Side chains at the interface of an Imm1 minibinder

The starting design was a 91-residue minibinder modelled against the immunity protein Imm1 from Kribbella solani.

Target sequence: MTFTISAYFGSDGYEMPVETEAGVSNFIAHLLAEAKKDADNNLAALYINERPKNERGLPDHEIRVGINPKLSAAALGFTDVDGSFYAQGKRDGDADVPYFSEGHDESFPPDSVVTVELIRKAIMEMLTTGKRATDVNWKSVY

Starting design: MKVKKIKIGKDIFYKIDFGAFVLLFNAKTGKIYYVNKKPYPGKIIWKSKDFAISIDEKGYFTFYEYNPKQGRYYPISPFQLKFLLEALAKE

Co-folded model of the target and the binder:
């Protein structure tokens, strides 16, 4: 069974389907291009469409992807009923690493800097499994 | 908390009535506005069994949903918040 992902950028409600390897590459390229044009639009939310809805009819999880070219940083987050997690990567000083989506921001921990290739592979795994990627060193935010 | 879908000019809003204060959520942009009185900034300015809200020093609101398995409130993105408000407005 093949899973599909809906990706959302900024506050304008733009939705991008992410269903294939080419779709993942297009998502990453689009996010990077937007981040280069507007430093306040470098964070996206992704949802695995086939996962069950919670008791209020909402997605039971959220994938967060940030690409901040000004800081040479990228981040991957995952939240579900088990908690809120980030992909542990390189430490970039002692300060949180900021990402923005039009009037909303999310800072990731200082040790959250990962490669775009790690993010691409994680999304590819989640398209296959419908579950949080396993080939990622997840660390709890809370 | 009561949620009602309203139209102001060309824009669709979800009106979120907490009793002590009222917020408007722009359905297209995800931006949140207060009505009349601006709440004081704080970690949690309103809390129920299922939801909580904070406002930062810049006036930005963060909405939270309670996670019973983890025993704490987790922030909701504007996209998830829109889905939640759509569901609540139909009740």
């Amino acid at each position: 069974m093949t899973f599909t992902i809906s990706a959302y950028f900024g506050s304008d409600g733009y939705e991008m389907p992410v269903e294939t390897e080419a779709g993942v590459s297009n998502f990453i390229a689009h996010l990077l291009a937007e981040a280069k044009k507007d430093a306040d639009n470098n964070l996206a939310a992704l949802y695995i469409n086939e996962r069950p809805k919670n008791e209020r009819g909402l997605p039971d999880h959220e994938i967060r992807v940030g690409i901040n070219p000004k800081l040479s940083a990228a981040a991957l987050g995952f939240t579900d009923v088990d908690g809120s997690f980030y992909a542990q990567g390189k430490r970039d000083g002692d300060a949180d690493v900021p990402y923005f989506s039009e009037g909303h921001d999310e800072s990731f921990p200082p040790d959250s800097v990962v490669t775009v290739e790690l993010i691409r592979k994680a999304i590819m795994e989640m398209l296959t499994t419908g579950k949080r990627a396993t080939d990622v060193n997840w660390k709890s935010v809370y | 908390m009561k949620v009602k879908k309203i139209k102001i000019g060309k824009d669709i809003f979800y009106k979120i009535d907490f009793g002590a204060f009222v917020l408007l959520f722009n359905a297209k942009t995800g931006k949140i506005y207060y009505v009349n009185k601006k709440p004081y900034p704080g970690k949690i300015i309103w809390k129920s069994k299922d939801f909580a809200i904070s406002i930062d020093e810049k006036g930005y609101f963060t909405f939270y949903e309670y996670n019973p398995k983890q025993g704490r409130y987790y922030p909701i993105s504007p996209f998830q918040l829109k889905f939640l408000l759509e569901a609540l407005a139909k009740e």

The binder's helix laid F79, Q80, F83 and L84 across a patch that included target Y8, A45, Y47, L58 and P59. Its seventh and eighth strands and their connecting loop met target V81 to S84, G103 and Y142, while binder D50 paired with target R56. All structures and outcomes here were computed; none was measured. Each step was compared with the running best, initially this design.

Step 1. Swapping K69E and Y74T together decreased predicted affinity. The variant could not be placed reliably. Binder K69 had formed a salt bridge with target D82, and binder Y74 had rested against target G83, S84 and Y142. Charge reversal or loss of the ring could each explain the decline.

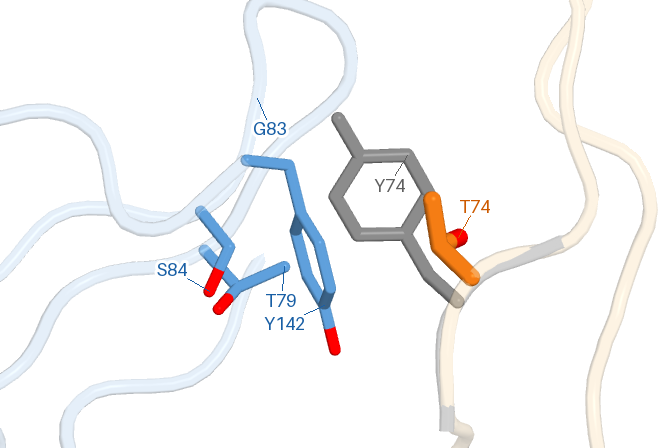
Y74T, overlaid on the earlier design's pose, near target T79, G83, S84 and Y142, with the old side chain gray, the new one orange and target residues blue. Dashes in these pictures mark polar contacts in a single prediction; the text follows the consensus of the predictions, so the two can differ.

Step 2. L84P left predicted affinity essentially unchanged. Proline, although usually awkward in a helix, kept leucine's contact with target L58. Binder E65 gained a hydrogen bond to target N54 while binder S77 lost one to target E62, so small changes may have cancelled. Leucine stayed.

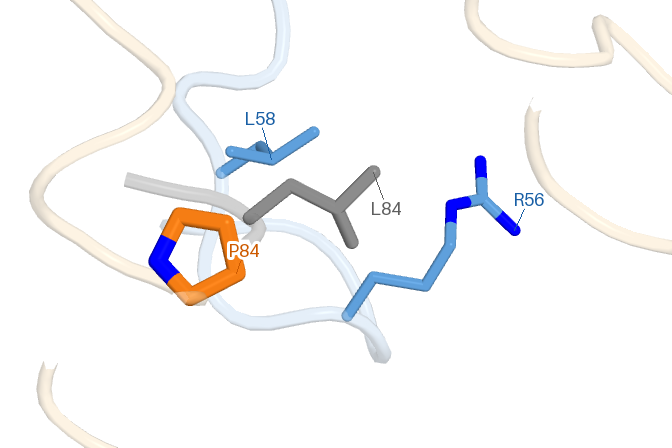
L84P beside target R56 and L58.

Step 3. With F83M and E91D, predicted affinity held about level. Binder F83 had touched target Y8, L58 and P59; methionine met target Y47 and P59, suggesting that a flexible nonpolar chain could substitute. The binder's last residue lost only a glancing contact with target R56. Neither swap was kept.

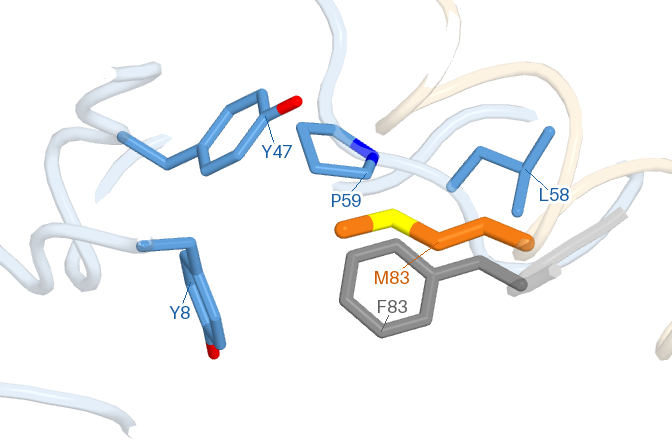
F83M among target Y8, Y47, L58 and P59.

Step 4. K69E combined with Q80N decreased predicted affinity sharply. No dependable pose emerged. An acid again replaced the partner of target D82, while the shorter asparagine may have fallen short of target Y47, which glutamine had touched. Their effects could not be separated.

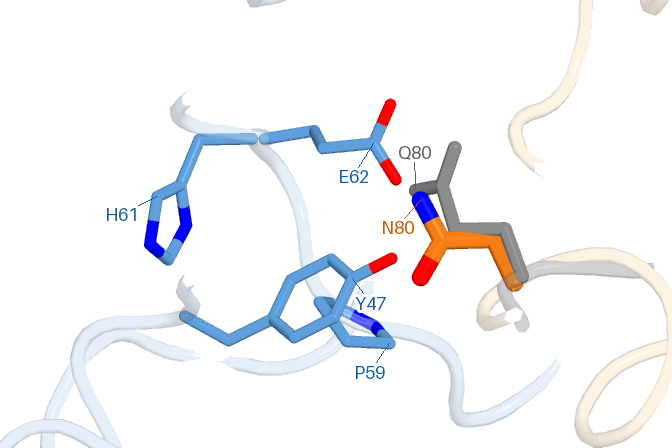
Q80N, overlaid on the earlier design's pose, near target Y47, P59, H61 and E62.

Step 5. After E65L and F83Y, predicted affinity decreased. The binding arrangement became uncertain. Binder E65, in the seventh strand, had only grazed target R56, and tyrosine added a hydroxyl to a ring lying near target Y8, L58 and P59. Either change might have been responsible.

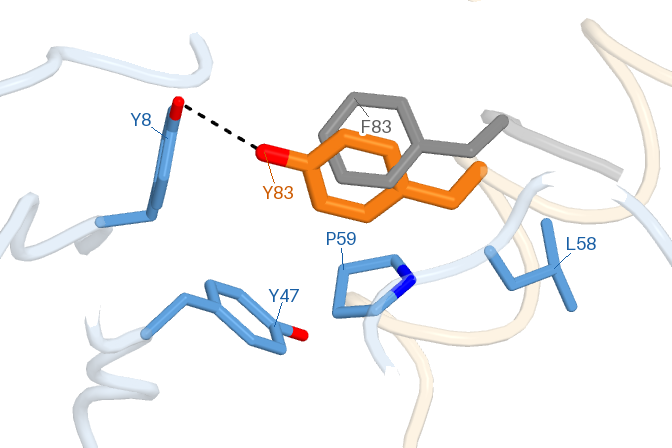
F83Y with target Y8, Y47, L58 and P59.

Step 6. D50E and S77I brought a large decrease in predicted affinity. The model found no convincing placement. Both were polar loop positions: aspartate had paired with target R56, and serine had hydrogen-bonded to target E62. Glutamate preserved the charge at greater length, whereas isoleucine had no hydroxyl to offer, a plausible but unisolated cause.

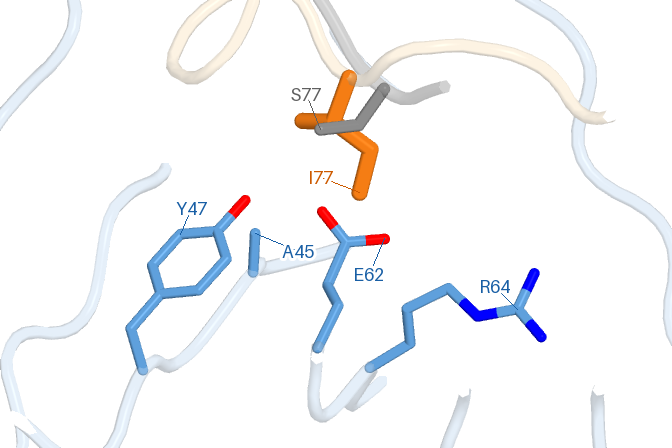
S77I near target A45, Y47, E62 and R64.

Step 7. T29L alone decreased predicted affinity. The variant's position on the target was unresolved. This loop threonine had merely brushed target S11, so its contacts did little to explain the loss.

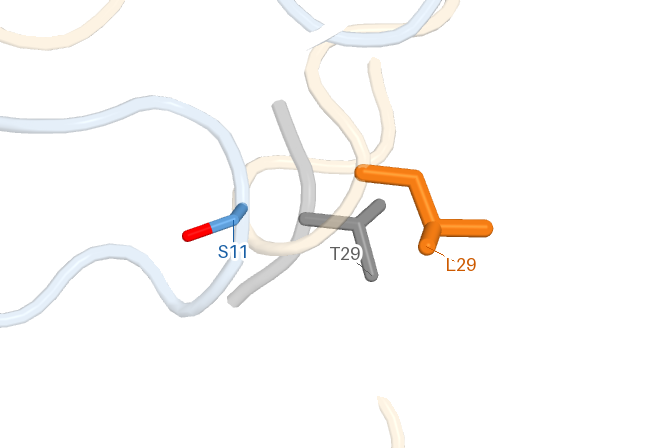
T29L beside target S11.

Step 8. T29I made no appreciable difference to predicted affinity. Isoleucine lightly touched target G10, S11 and E102. Like threonine and unlike leucine, it branches at the beta carbon, so shape may have mattered more than polarity. Threonine was retained.

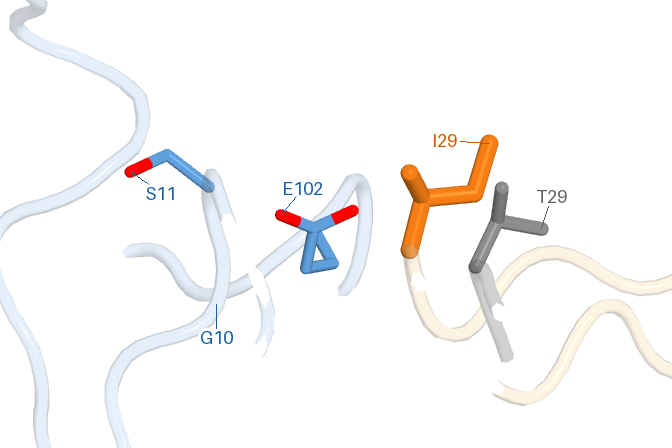
T29I near target G10, S11 and E102.

Step 9. With Q80E, predicted affinity decreased. No trustworthy pose was obtained. Glutamate is about the size of the glutamine that had met target Y47, so the likely problem was negative charge on a largely nonpolar patch near target E62.

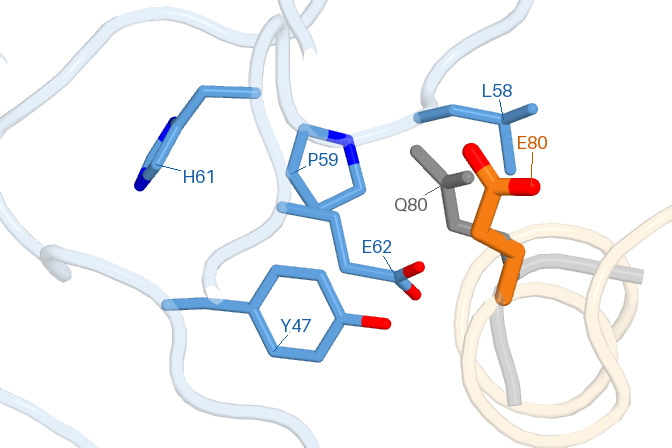
Q80E near target Y47, L58, P59, H61 and E62.

Step 10. The pair Q70W and Y74Q decreased predicted affinity. The complex could not be modelled with confidence. Tryptophan replaced a loop glutamine that had hydrogen-bonded to the backbone of target D82, and binder position 74 again lost its ring against target Y142. Either could have weakened this flank.

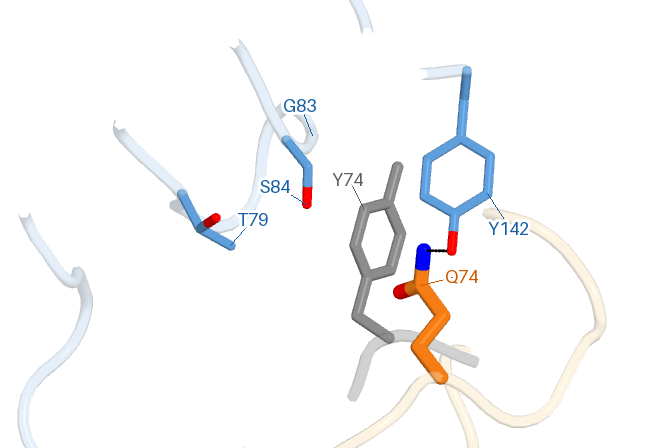
Y74Q near target T79, G83, S84 and Y142.

Step 11. Q80Y increased predicted affinity greatly. Where glutamine had met only target Y47, tyrosine lay against target Y47, L58 and P59. It hydrogen-bonded to target N54 and the backbone of target P59, and its own backbone bonded to target Y47. A ring with a polar tip apparently filled this site better than glutamine, asparagine or glutamate. Elsewhere, binder Y60 gained a hydrogen bond to target D40. This became the running best.

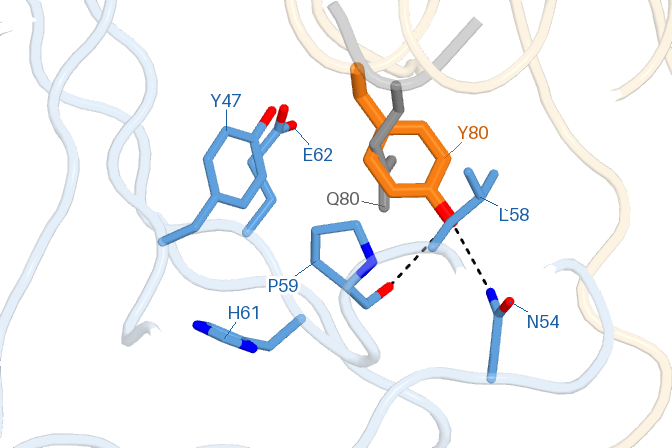
Q80Y among target Y47, N54, L58, P59, H61 and E62.

Step 12. When Y60A and E91F were added, predicted affinity decreased. Binder Y60, in the seventh strand, had bonded to target D40 and covered target F100 and G103 to D105; alanine only skimmed target G103 and D105. Neighbouring binder F61 lost its backbone bond to target G103. The terminal phenylalanine found no stable partner but replaced a marginal contact, making the missing tyrosine the likelier cause.

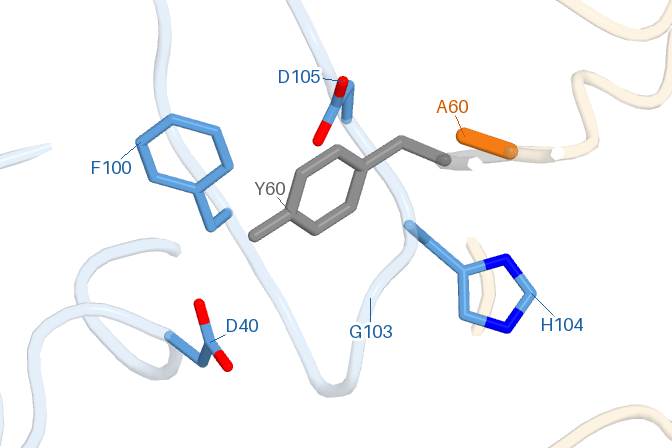
Y60A near target D40, F100, G103, H104 and D105.

Step 13. F61Y together with P78K increased predicted affinity. Binder position 61 kept its backbone bonds to target G103 and D105. In the helix, proline had touched only target H104; lysine stretched along target S101, E102 and H104 and hydrogen-bonded to the backbones of target G10 and S11. Its own backbone bonded to target E106, something proline, lacking an amide hydrogen, cannot do as a donor. Binder K28 also gained a salt bridge with target D12. Lysine plausibly suited this acidic region, although neither swap was tested alone. Both joined Y80 in the running best.

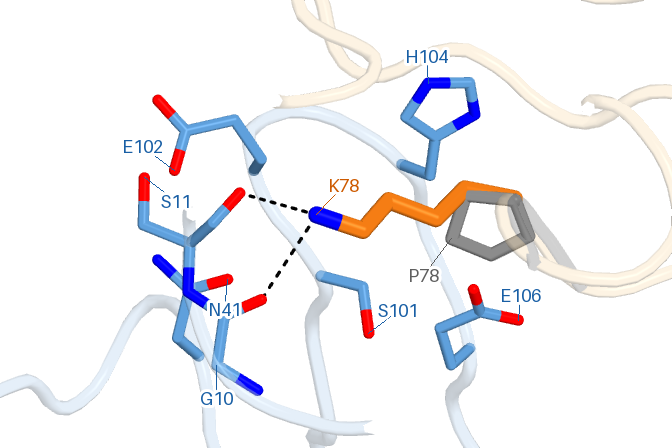
P78K among target G10, S11, N41, S101, E102, H104 and E106.

Step 14. Predicted affinity decreased steeply with D56F and F79M. The first swap removed a binder strand acid lying close to the like charge of target D105, but made no lasting contact. Binder F79 had nestled against target Y8, F9, G13 and A45; methionine retained only target Y8 and A45. Any relief of repulsion was apparently outweighed.

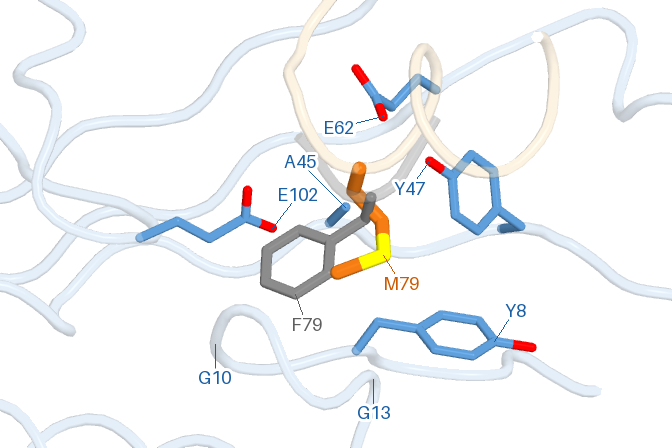
F79M near target Y8, G10, G13, A45, Y47, E62 and E102.

Step 15. F79L by itself caused a large decrease in predicted affinity. Leucine reached only target G10 and A45, and binder F25, K28 and T29 lost contacts with target H104, D12 and S11, respectively. Together with the methionine variant, this suggested that the site needed a broad, flat ring rather than just any nonpolar group.

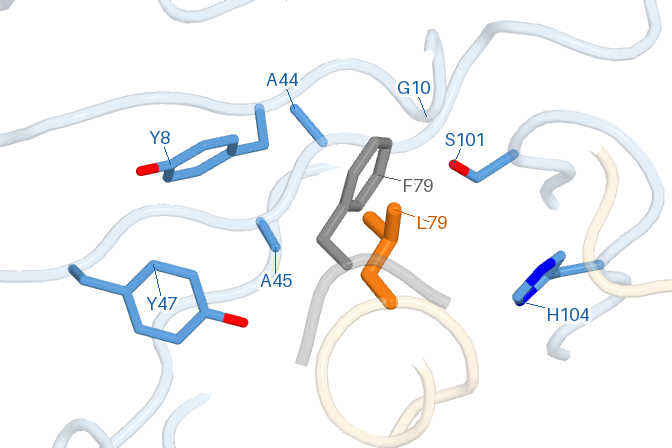
F79L near target Y8, G10, A44, A45, Y47, S101 and H104.

Step 16. N67S with F83Y decreased predicted affinity substantially. Binder N67, in the seventh strand, had hydrogen-bonded to the backbones of target D80 and V81; the shorter serine scarcely reached target V81. Tyrosine gained a hydrogen bond to target Y8, yet the pair lost ground, as had the earlier pair containing F83Y. Neither pair isolated it.

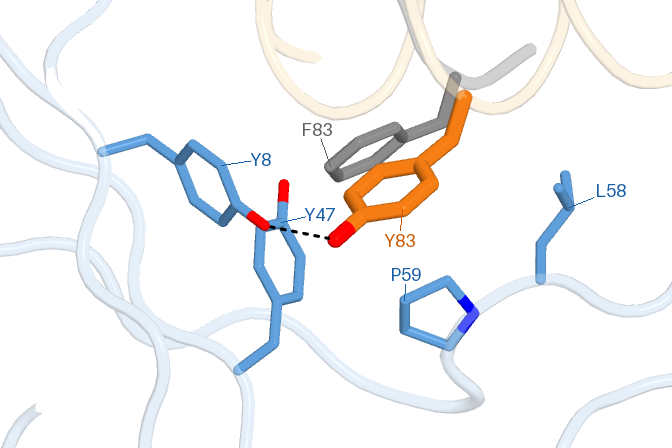
F83Y surrounded by target Y8, Y47, L58 and P59.

The best design overall came from step 13 and carried F61Y, P78K and Q80Y. Its predicted affinity was far above the start, and its interface was modelled with confidence.

Final design: MKVKKIKIGKDIFYKIDFGAFVLLFNAKTGKIYYVNKKPYPGKIIWKSKDFAISIDEKGYYTFYEYNPKQGRYYPISKFYLKFLLEALAKE

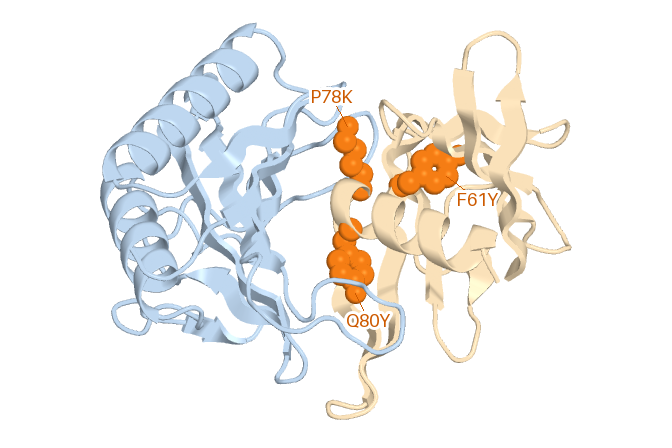
The final complex, with the target pale blue, the binder pale orange and the side chains that differ from the start as orange spheres.

The predictions favored a binder helix carrying two aromatic side chains: F79 against target Y8, F9 and A45, and Y80 across target Y47, L58 and P59, with hydrogen bonds at its tip. Single swaps argued against leucine at binder positions 79 and 29, and against an acid at 80. Binder positions 83 and 84 appeared more tolerant of nonpolar replacements.

On the weaker evidence of paired swaps, the predictions favored binder K78, alongside Y61, reaching between the target's loops, and binder Y60 and Y74 covering the flanks. They also favored keeping binder N67 and Q70 for bonds to the target backbone, and binder D50, K69 and S77 opposite target R56, D82 and E62. Shrinking those rings, reversing the charge of binder K69 or putting tyrosine at binder position 83 accompanied predicted losses and looked best avoided.